The target was the basement membrane proteoglycan UNC-52 of Caenorhabditis elegans, represented by this sequence: KDRLMFAGDAEGVTISDIEERTIDRNTPFSFFKTGYLTFDGTTDGVAKYWRLPQRFLGDKVTAYGGKMEFEIEFSGSGHHSSEPMVVLKGNQNILVHRVRNQEHVLRSDSPVRITVETYETNYEQLNGAAATREDLLMVLADLDAFLIRATHVAHQTSTSLGDVSWEIAVDRYTPDGLALEVEQ

The starting binder was an antibody Fv with a heavy chain (HC) and a light chain (LC): VH: QVQLQQWGAGLLKPSETLSLTCAVYGGTFEGWYWTWFRQPPGKGLEWIGEIKNRGSTNYNPSLRGRVSISVDTSKKQFSLKLRSVNAADTAVYYCARGMYYNWFDSWGQGTLVTVSS VL: EIVLTQSPGTLSLSPGERATLSCRASQSVTWSYLAWYQQTPGQAPRLLIMGASHRATGIPDRFSGSGSGTDFTLTISRLEPEDFVVYFCQQYSYTPWTFGPGTKVDIK

In silico complex, binder last:
């Protein structure tokens, strides 16, 4: 289980656009909110993402059947972003997760915990087509990027990320969904 | 090919509890959103709610407080209970399999539930 | 909740003709999360289209979907005898997931 707790340190998180063409390693993060990494102010109108550090990347096939969790909070108003909440890139493929009911789930100044189980049924291709199990396993086998959306509404004044974790499957399921027997 | 088979009592009196079970054959159980719908005679479908393999549920607000959905992962089954039924609950009930993005590619055969007076 | 309306209520056509079915949402359907189903009376729905335009596995290419925002269309390019049934749209942007009232495609 990998975790980011943001106890006064960004822990290698950076800010980027979805294509990772602009990676801002000098963003002045604040830590006034305990356990959160906060980015104040508006950006240049480009959708921004929290870019997770190297320890969340590489061979992550064992994460299949587990879950990723994180907390977000933002301040601002206006229409909700149409960008995906989670972006996974690996083996030259991109899979995304978009939050259902986001206008009800994501409200200004109201922290929310997002949980995404690591199954293909929670992801889609960038164009909206369904993700297959093979798509997800290939992305996880050589994960190149793990992005979490940072810009949530049109007139955002601050955005925060907290308590990021990614756990392996605790029920010991195989990739085909069969449960492993526990030896006793 | 995933197949869903459902069963349960089809005739109820007012105030009784509707109880239906759906069994899943020919596919994986984990990762899917196991879902119940109903279709009153001559009307459109109504989403009742869903359950994930770890037990998390999400219900239609119109039925919240009367509905519960449960799962038995070892049997690859999920069940619907609807308390305090009345004539308005008469419908064909369907189980279905969906993704997080809730389009539904496999459906049970349907169970007509009639609530008599 | 998002209310879906469908027009026409009944569409009377002959085999081989092109059918155009409309679905309109009371508010924008985010990411075009709209599905189309076919339902024969007494049977469960059959998924045809998801994401407004993506055919489900095994669905013939005579079925196509288009649209975004509040206006969506199902097109059947050449009606086959088995296509004279009811068609529903369904949105999955916001809970509760809602369905349209249906368009019956009737044989003339």
């Amino acid at each position: 289980k990998d975790r980011l707790m943001f106890a006064g340190d960004a822990e290698g998180v950076t800010i980027s656009d979805i294509e990772e063409r602009t990676i801002d390693r000098n963003t002045p993060f604040s830590f006034f909110k305990t356990g959160y990494l906060t980015f104040d102010g508006t950006t240049d109108g480009v959708a921004k993402y929290w870019r997770l550090p190297q320890r969340f990347l590489g061979d992550k096939v064992t994460a299949y059947g587990g879950k990723m969790e994180f907390e977000i909070e933002f301040s601002g108003s206006g229409h909700h972003s149409s960008e995906p909440m989670v972006v996974l890139k690996g083996n030259q493929n991109i899979l995304v997760h978009r939050v259902r009911n986001q206008e009800h789930v994501l409200r200004s100044d109201s922290p929310v915990r997002i949980t995404v189980e690591t199954y293909e049924t929670n992801y889609e291709q960038l164009n909206g087509a369904a993700a297959t199990r093979e798509d997800l396993l290939m992305v996880l086998a050589d994960l190149d990027a793990f992005l979490i959306r940072a810009t949530h509404v049109a007139h955002q004044t601050s955005t925060s990320l907290g308590d990021v974790s990614w756990e392996i499957a605790v029920d010991r399921y195989t990739p085909d969904g069969l449960a492993l027997e526990v030896e006793q | 090919q995933v197949q869903l088979q459902q069963w349960g009592a089809g005739l109820l009196k007012p105030s009784e509890t509707l109880s239906l079970t759906c069994a899943v054959y020919g596919g994986t159980f984990e990762g899917w959103y196991w879902t119940w719908f109903r279709q009153p005679p001559g009307k459109g479908l109504e989403w009742i709610g869903e359950i994930k393999n770890r037990g998390s549920t999400n219900y239609n607000p119109s039925l919240r407080g009367r509905v519960s959905i449960s799962v038995d992962t070892s049997k690859k089954q999920f069940s619907l209970k609807l308390r305090s039924v009345n004539a308005a609950d008469t419908a064909v009930y369907y189980c279905a399999r969906g993704m997080y993005y809730n389009w539904f590619d496999s459906w049970g055969q349907g169970t007509l539930v009639t609530v008599s007076s | 909740e998002i209310v879906l309306t469908q027009s026409p209520g009944t569409l009377s056509l002959s085999p081989g003709e092109r059918a155009t079915l409309s679905c309109r949402a009371s508010q924008s359907v985010t990411w075009s999360y709209l599905a189309w189903y076919q339902q024969t009376p007494g049977q469960a729905p059959r998924l045809l289209i998801m994401g407004a335009s993506h055919r489900a596995t095994g669905i013939p290419d005579r079925f196509s979907g288009s649209g975004s925002g509040t206006d969506f269309t199902l097109t059947i390019s050449r009606l086959e005898p088995e296509d004279f049934v009811v068609y529903f749209c369904q949105q999955y942007s916001y809970t509760p997931w809602t369905f349209g009232p249906g368009t019956k495609v009737d044989i003339k």

The site consisted mostly of loops. Target Arg100 met HC Glu50, HC Tyr100, HC Asn102 and LC Trp97, while the heavy chain loops also covered much of the target stretch from Glu117 to Glu124. Residues are numbered sequentially along each chain, not by an antibody scheme. All structures and outcomes here were computed, and none was measured experimentally.

The predicted result of HC E30T was a neutral change. In CDR-H1, threonine rested against target Tyr119 as glutamate had, and added a hydrogen bond to the backbone of target Gly177. Nearby, HC Thr28 reached target Asp176 and Gly177. These additions brought no evident benefit, and the starting design remained the current lead.

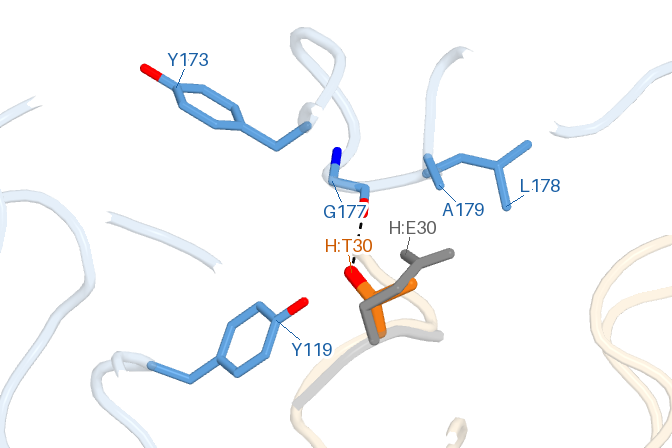
HC E30T, with the old side chain in gray, the new one in orange, and target residues including Tyr119 and Gly177 in blue. Here and below, any dashes link polar atoms that lie close in one sampled model; the description keeps to bonds found in a majority of the models.

HC N53Q was predicted to strongly disfavor complex formation. The CDR-H2 asparagine had made no stable contact with the target, yet with the slightly longer glutamine the antibody could not be placed reliably. The contacts did not explain this, and the swap was dropped.

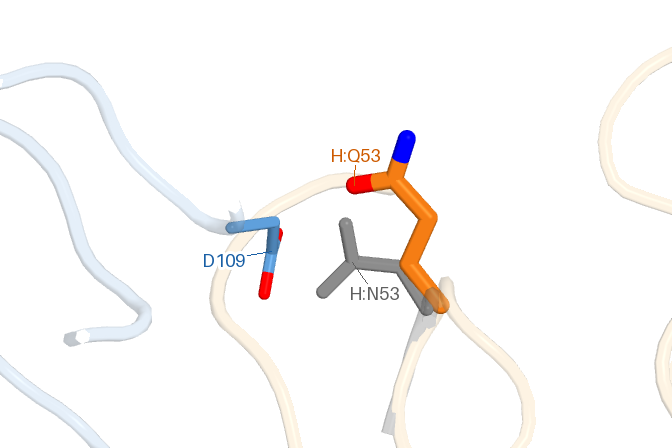
HC N53Q near target Asp109, with the previous binder overlaid on the new pose.

HC N53H left the binder's modelled hold on the target tighter. Where asparagine had lacked a steady partner, histidine lay against target Tyr119, although HC Arg54 lost its hydrogen bond to the backbone of target Gly65. A flat ring probably suited the tyrosine surface better than either amide did. This variant became the current lead.

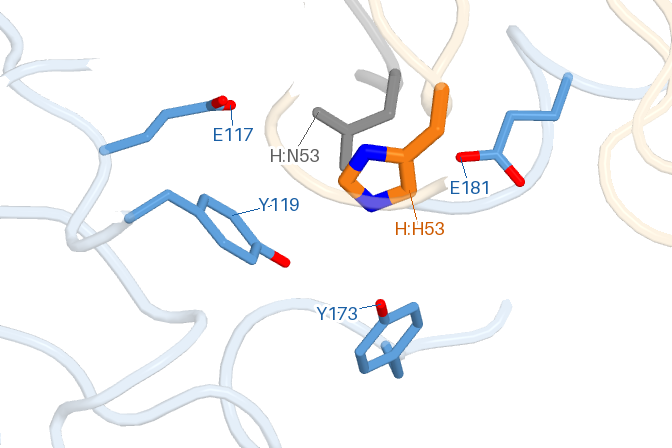
HC N53H with target Glu117, Tyr119, Tyr173 and Glu181.

With HC W32Q and LC M50L, the computed grip was far looser than the current lead's. The CDR-H1 tryptophan had leaned on target Thr121, while the framework methionine had no consistent contact. No dependable binding arrangement emerged. Losing the large ring may have unsettled the loop, but neither swap was tested alone, and both were discarded.

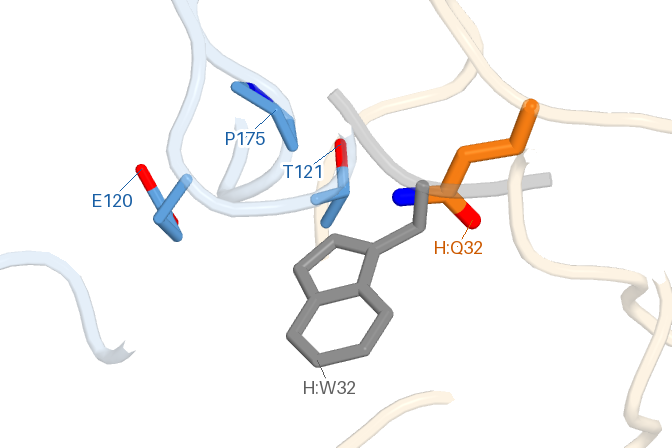
HC W32Q with target Glu120, Thr121 and Pro175.

HC G31S amounted to a large predicted setback and was not kept. The backbone of this CDR-H1 glycine had hydrogen-bonded to target Thr121, whereas the serine variant's placement was uncertain. Glycine fits tight spaces and backbone angles that other residues tolerate poorly, so even a small side chain may have been too much.

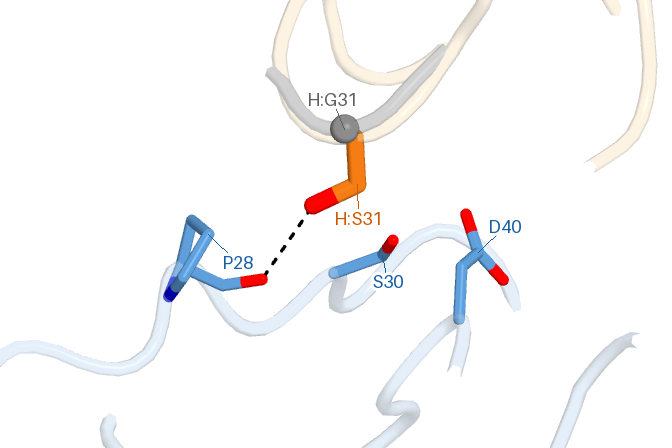
HC G31S near target Pro28, Ser30 and Asp40, with the previous binder overlaid on the new pose.

Together, LC M50E and LC H54T were expected to weigh heavily against complex formation. LC His54, in CDR-L2, had hydrogen-bonded to the backbone of target Asn127, and the new complex was too uncertain to interpret. Either losing that bond or putting a charge at framework position 50 could have been responsible. The current lead stood.

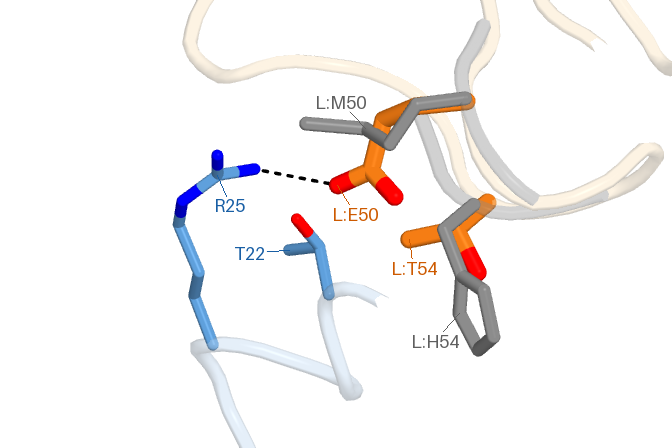
LC M50E and LC H54T with target Thr22 and Arg25, the previous binder overlaid on the new pose.

HC G31I with HC N102E left the predicted hold much looser, and neither was retained. The original residues had hydrogen-bonded to target Thr121 and Arg100, respectively, but the variant found no convincing orientation. Bulky isoleucine plausibly shared serine's difficulty at position 31, so the effect of the CDR-H3 glutamate could not be judged.

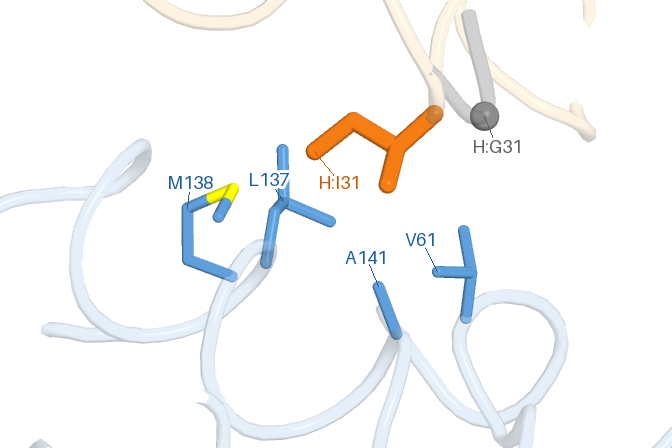
HC G31I near target Val61, Leu137, Met138 and Ala141, with the previous binder overlaid on the new pose.

The HC E50Q variant's modelled grip was far looser than before. The CDR-H2 glutamate had formed a salt bridge with target Arg100, and with glutamine there was no trustworthy complex. Because glutamine keeps roughly the same shape while removing the charge, the result pointed to the charge as essential. Glutamate stayed.

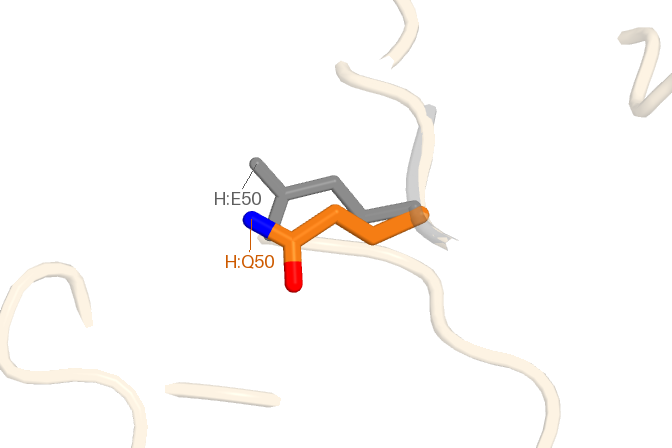
HC E50Q, with the previous binder overlaid on the new pose and no target residue near enough to draw.

The prediction for HC K52Y with LC M50F was an improvement. In CDR-H2, lysine's salt bridge to target Glu117 gave way to a tyrosine that both hydrogen-bonded to that residue and lay against it. The framework phenylalanine covered target Ala129 and Ala130, a small nonpolar patch that methionine had not engaged. HC Arg54 also settled against target Glu117, and LC His54 against target Gly128. Either ring may have improved the fit, and both entered the current lead.

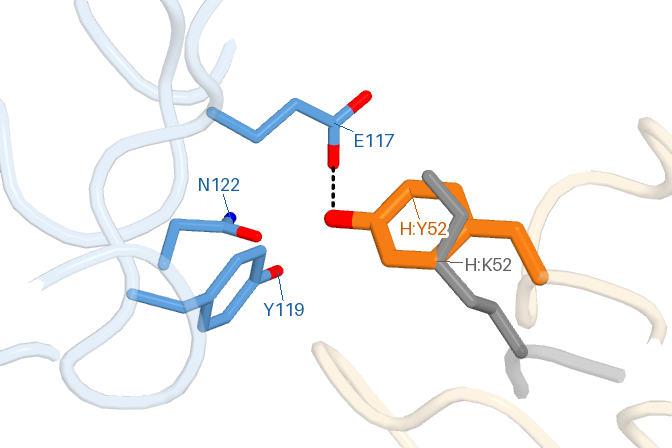
HC K52Y with target Glu117, Tyr119 and Asn122.

HC Y101W with LC Y94T likely disfavored complex formation, according to the prediction. In CDR-H3, tryptophan kept tyrosine's hydrogen bond to the backbone of target Arg98 but shifted from target Asn122, Tyr123 and Glu124 toward Val99, Arg100 and Asn101. In CDR-L3, threonine gave up tyrosine's hydrogen bond and packing with target Glu103 and only grazed target Asn101. New CDR-H1 contacts apparently did not compensate, and the pair was set aside.

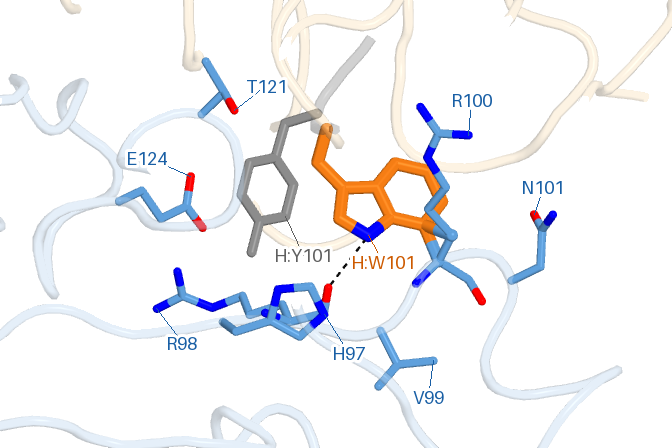
HC Y101W with target residues including Arg98, Val99, Arg100 and Asn101.

HC M99Q and HC N102Q together tightened the computed hold. Within CDR-H3, Gln99 touched target Thr121 as methionine had, and Gln102 replaced asparagine's hydrogen bond to target Arg100 with packing. HC Tyr33 also closed onto that arginine. A snugger enclosure of it may explain the gain, though neither swap could be credited alone. Both joined the current lead.

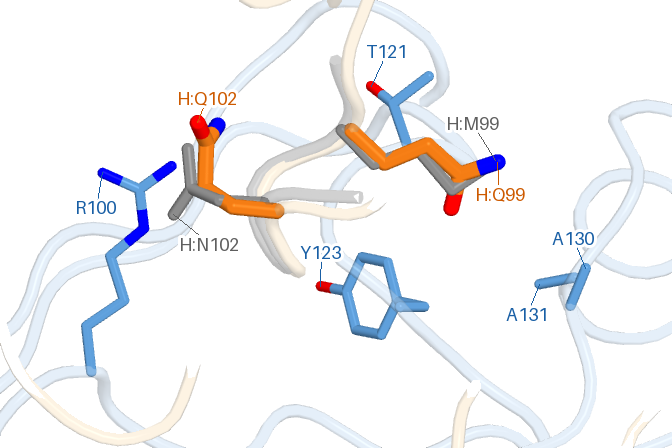
HC M99Q and HC N102Q with target residues including Arg100, Thr121 and Ala130.

With LC W31Q and LC H54Q, the predicted grip was about the same as before. In CDR-L1, glutamine lost tryptophan's packing against target Ser82 and Gln102, but kept the bond to the Ser82 backbone and added one to target Arg98. LC Gln54 preserved the bond to the backbone of target Asn127 without histidine's packing. Polar contacts may have offset the lost surface, and the current lead was unchanged.

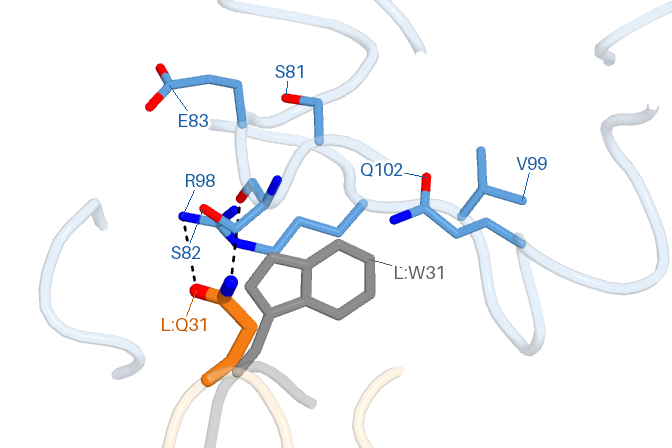
LC W31Q with target residues including Ser82, Arg98 and Gln102.

HC Y100N was a major setback in the modelling and was rejected. This CDR-H3 tyrosine had nestled against target His97, Arg100 and Asn122. Asparagine kept the backbone bond to target Thr121, still touched Arg100 and bonded to the target's Arg98 backbone, but lost the other packing and the hydrogen bonds to Arg100. HC Tyr33 and HC Tyr52 also lost their bonds to target Asn122, suggesting that the ring had organized its surroundings.

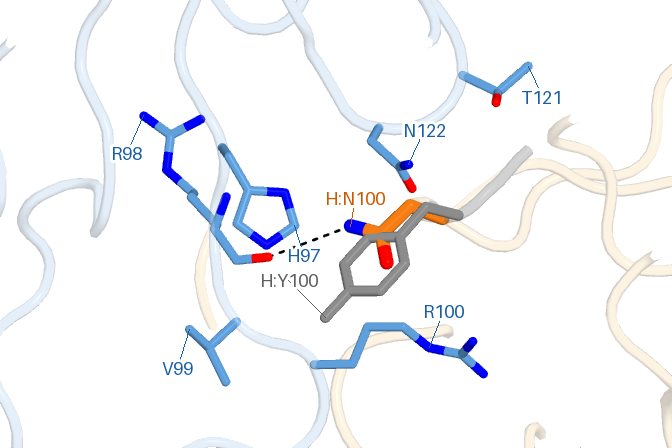
HC Y100N with target residues including His97, Arg100, Thr121 and Asn122.

HC Y33Q with HC E50A was predicted to sharply disfavor complex formation. The CDR-H1 tyrosine had flanked target Arg100 and hydrogen-bonded to target Asn122, while the glutamate had paired with the arginine's charge. No reliable placement remained, and both swaps were dropped. Given HC E50Q, losing the charge may have sufficed, leaving the tyrosine's share unknown.

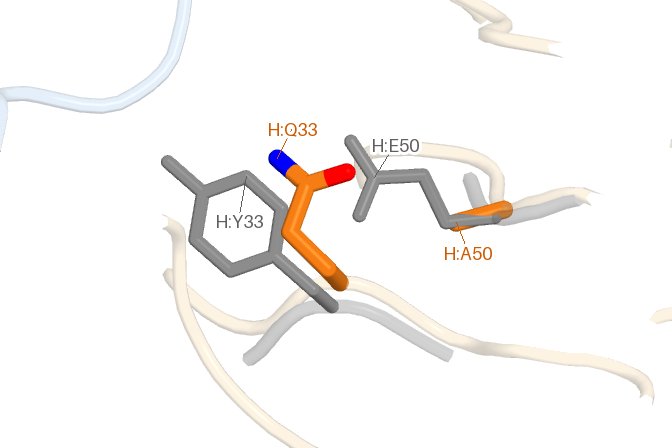
HC Y33Q and HC E50A, with the previous binder overlaid on the new pose and no target residue near enough to draw.

The best design carried HC K52Y, N53H, M99Q and N102Q together with LC M50F. It was predicted to bind far better than the start, with a confidently modelled interface. Its sequence was: VH: QVQLQQWGAGLLKPSETLSLTCAVYGGTFEGWYWTWFRQPPGKGLEWIGEIYHRGSTNYNPSLRGRVSISVDTSKKQFSLKLRSVNAADTAVYYCARGQYYQWFDSWGQGTLVTVSS VL: EIVLTQSPGTLSLSPGERATLSCRASQSVTWSYLAWYQQTPGQAPRLLIFGASHRATGIPDRFSGSGSGTDFTLTISRLEPEDFVVYFCQQYSYTPWTFGPGTKVDIK

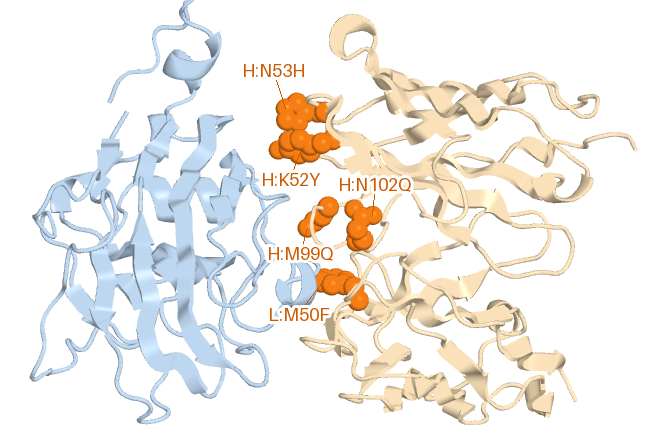
The whole final complex, with the target in pale blue, the binder in pale orange, and side chains that differ from the start as orange spheres.

Overall, the predictions favored a binder that surrounded target Arg100, with a negative charge at HC 50 and tyrosine at HC 100, and that kept glycine at HC 31 beside target Thr121. They also favored histidine at HC 53 against target Tyr119. Paired swaps supported, less individually, aromatic rings at HC 52 and LC 50 facing target Glu117 and the alanine patch, glutamines at HC 99 and 102, and keeping the tyrosines at HC 101 and LC 94. HC 30, LC 31 and LC 54 tolerated the polar replacements tried. The clearest changes to avoid were neutralizing HC Glu50, trading the ring of HC Tyr100 for a small amide, adding a side chain at HC Gly31, and placing glutamine at HC 53.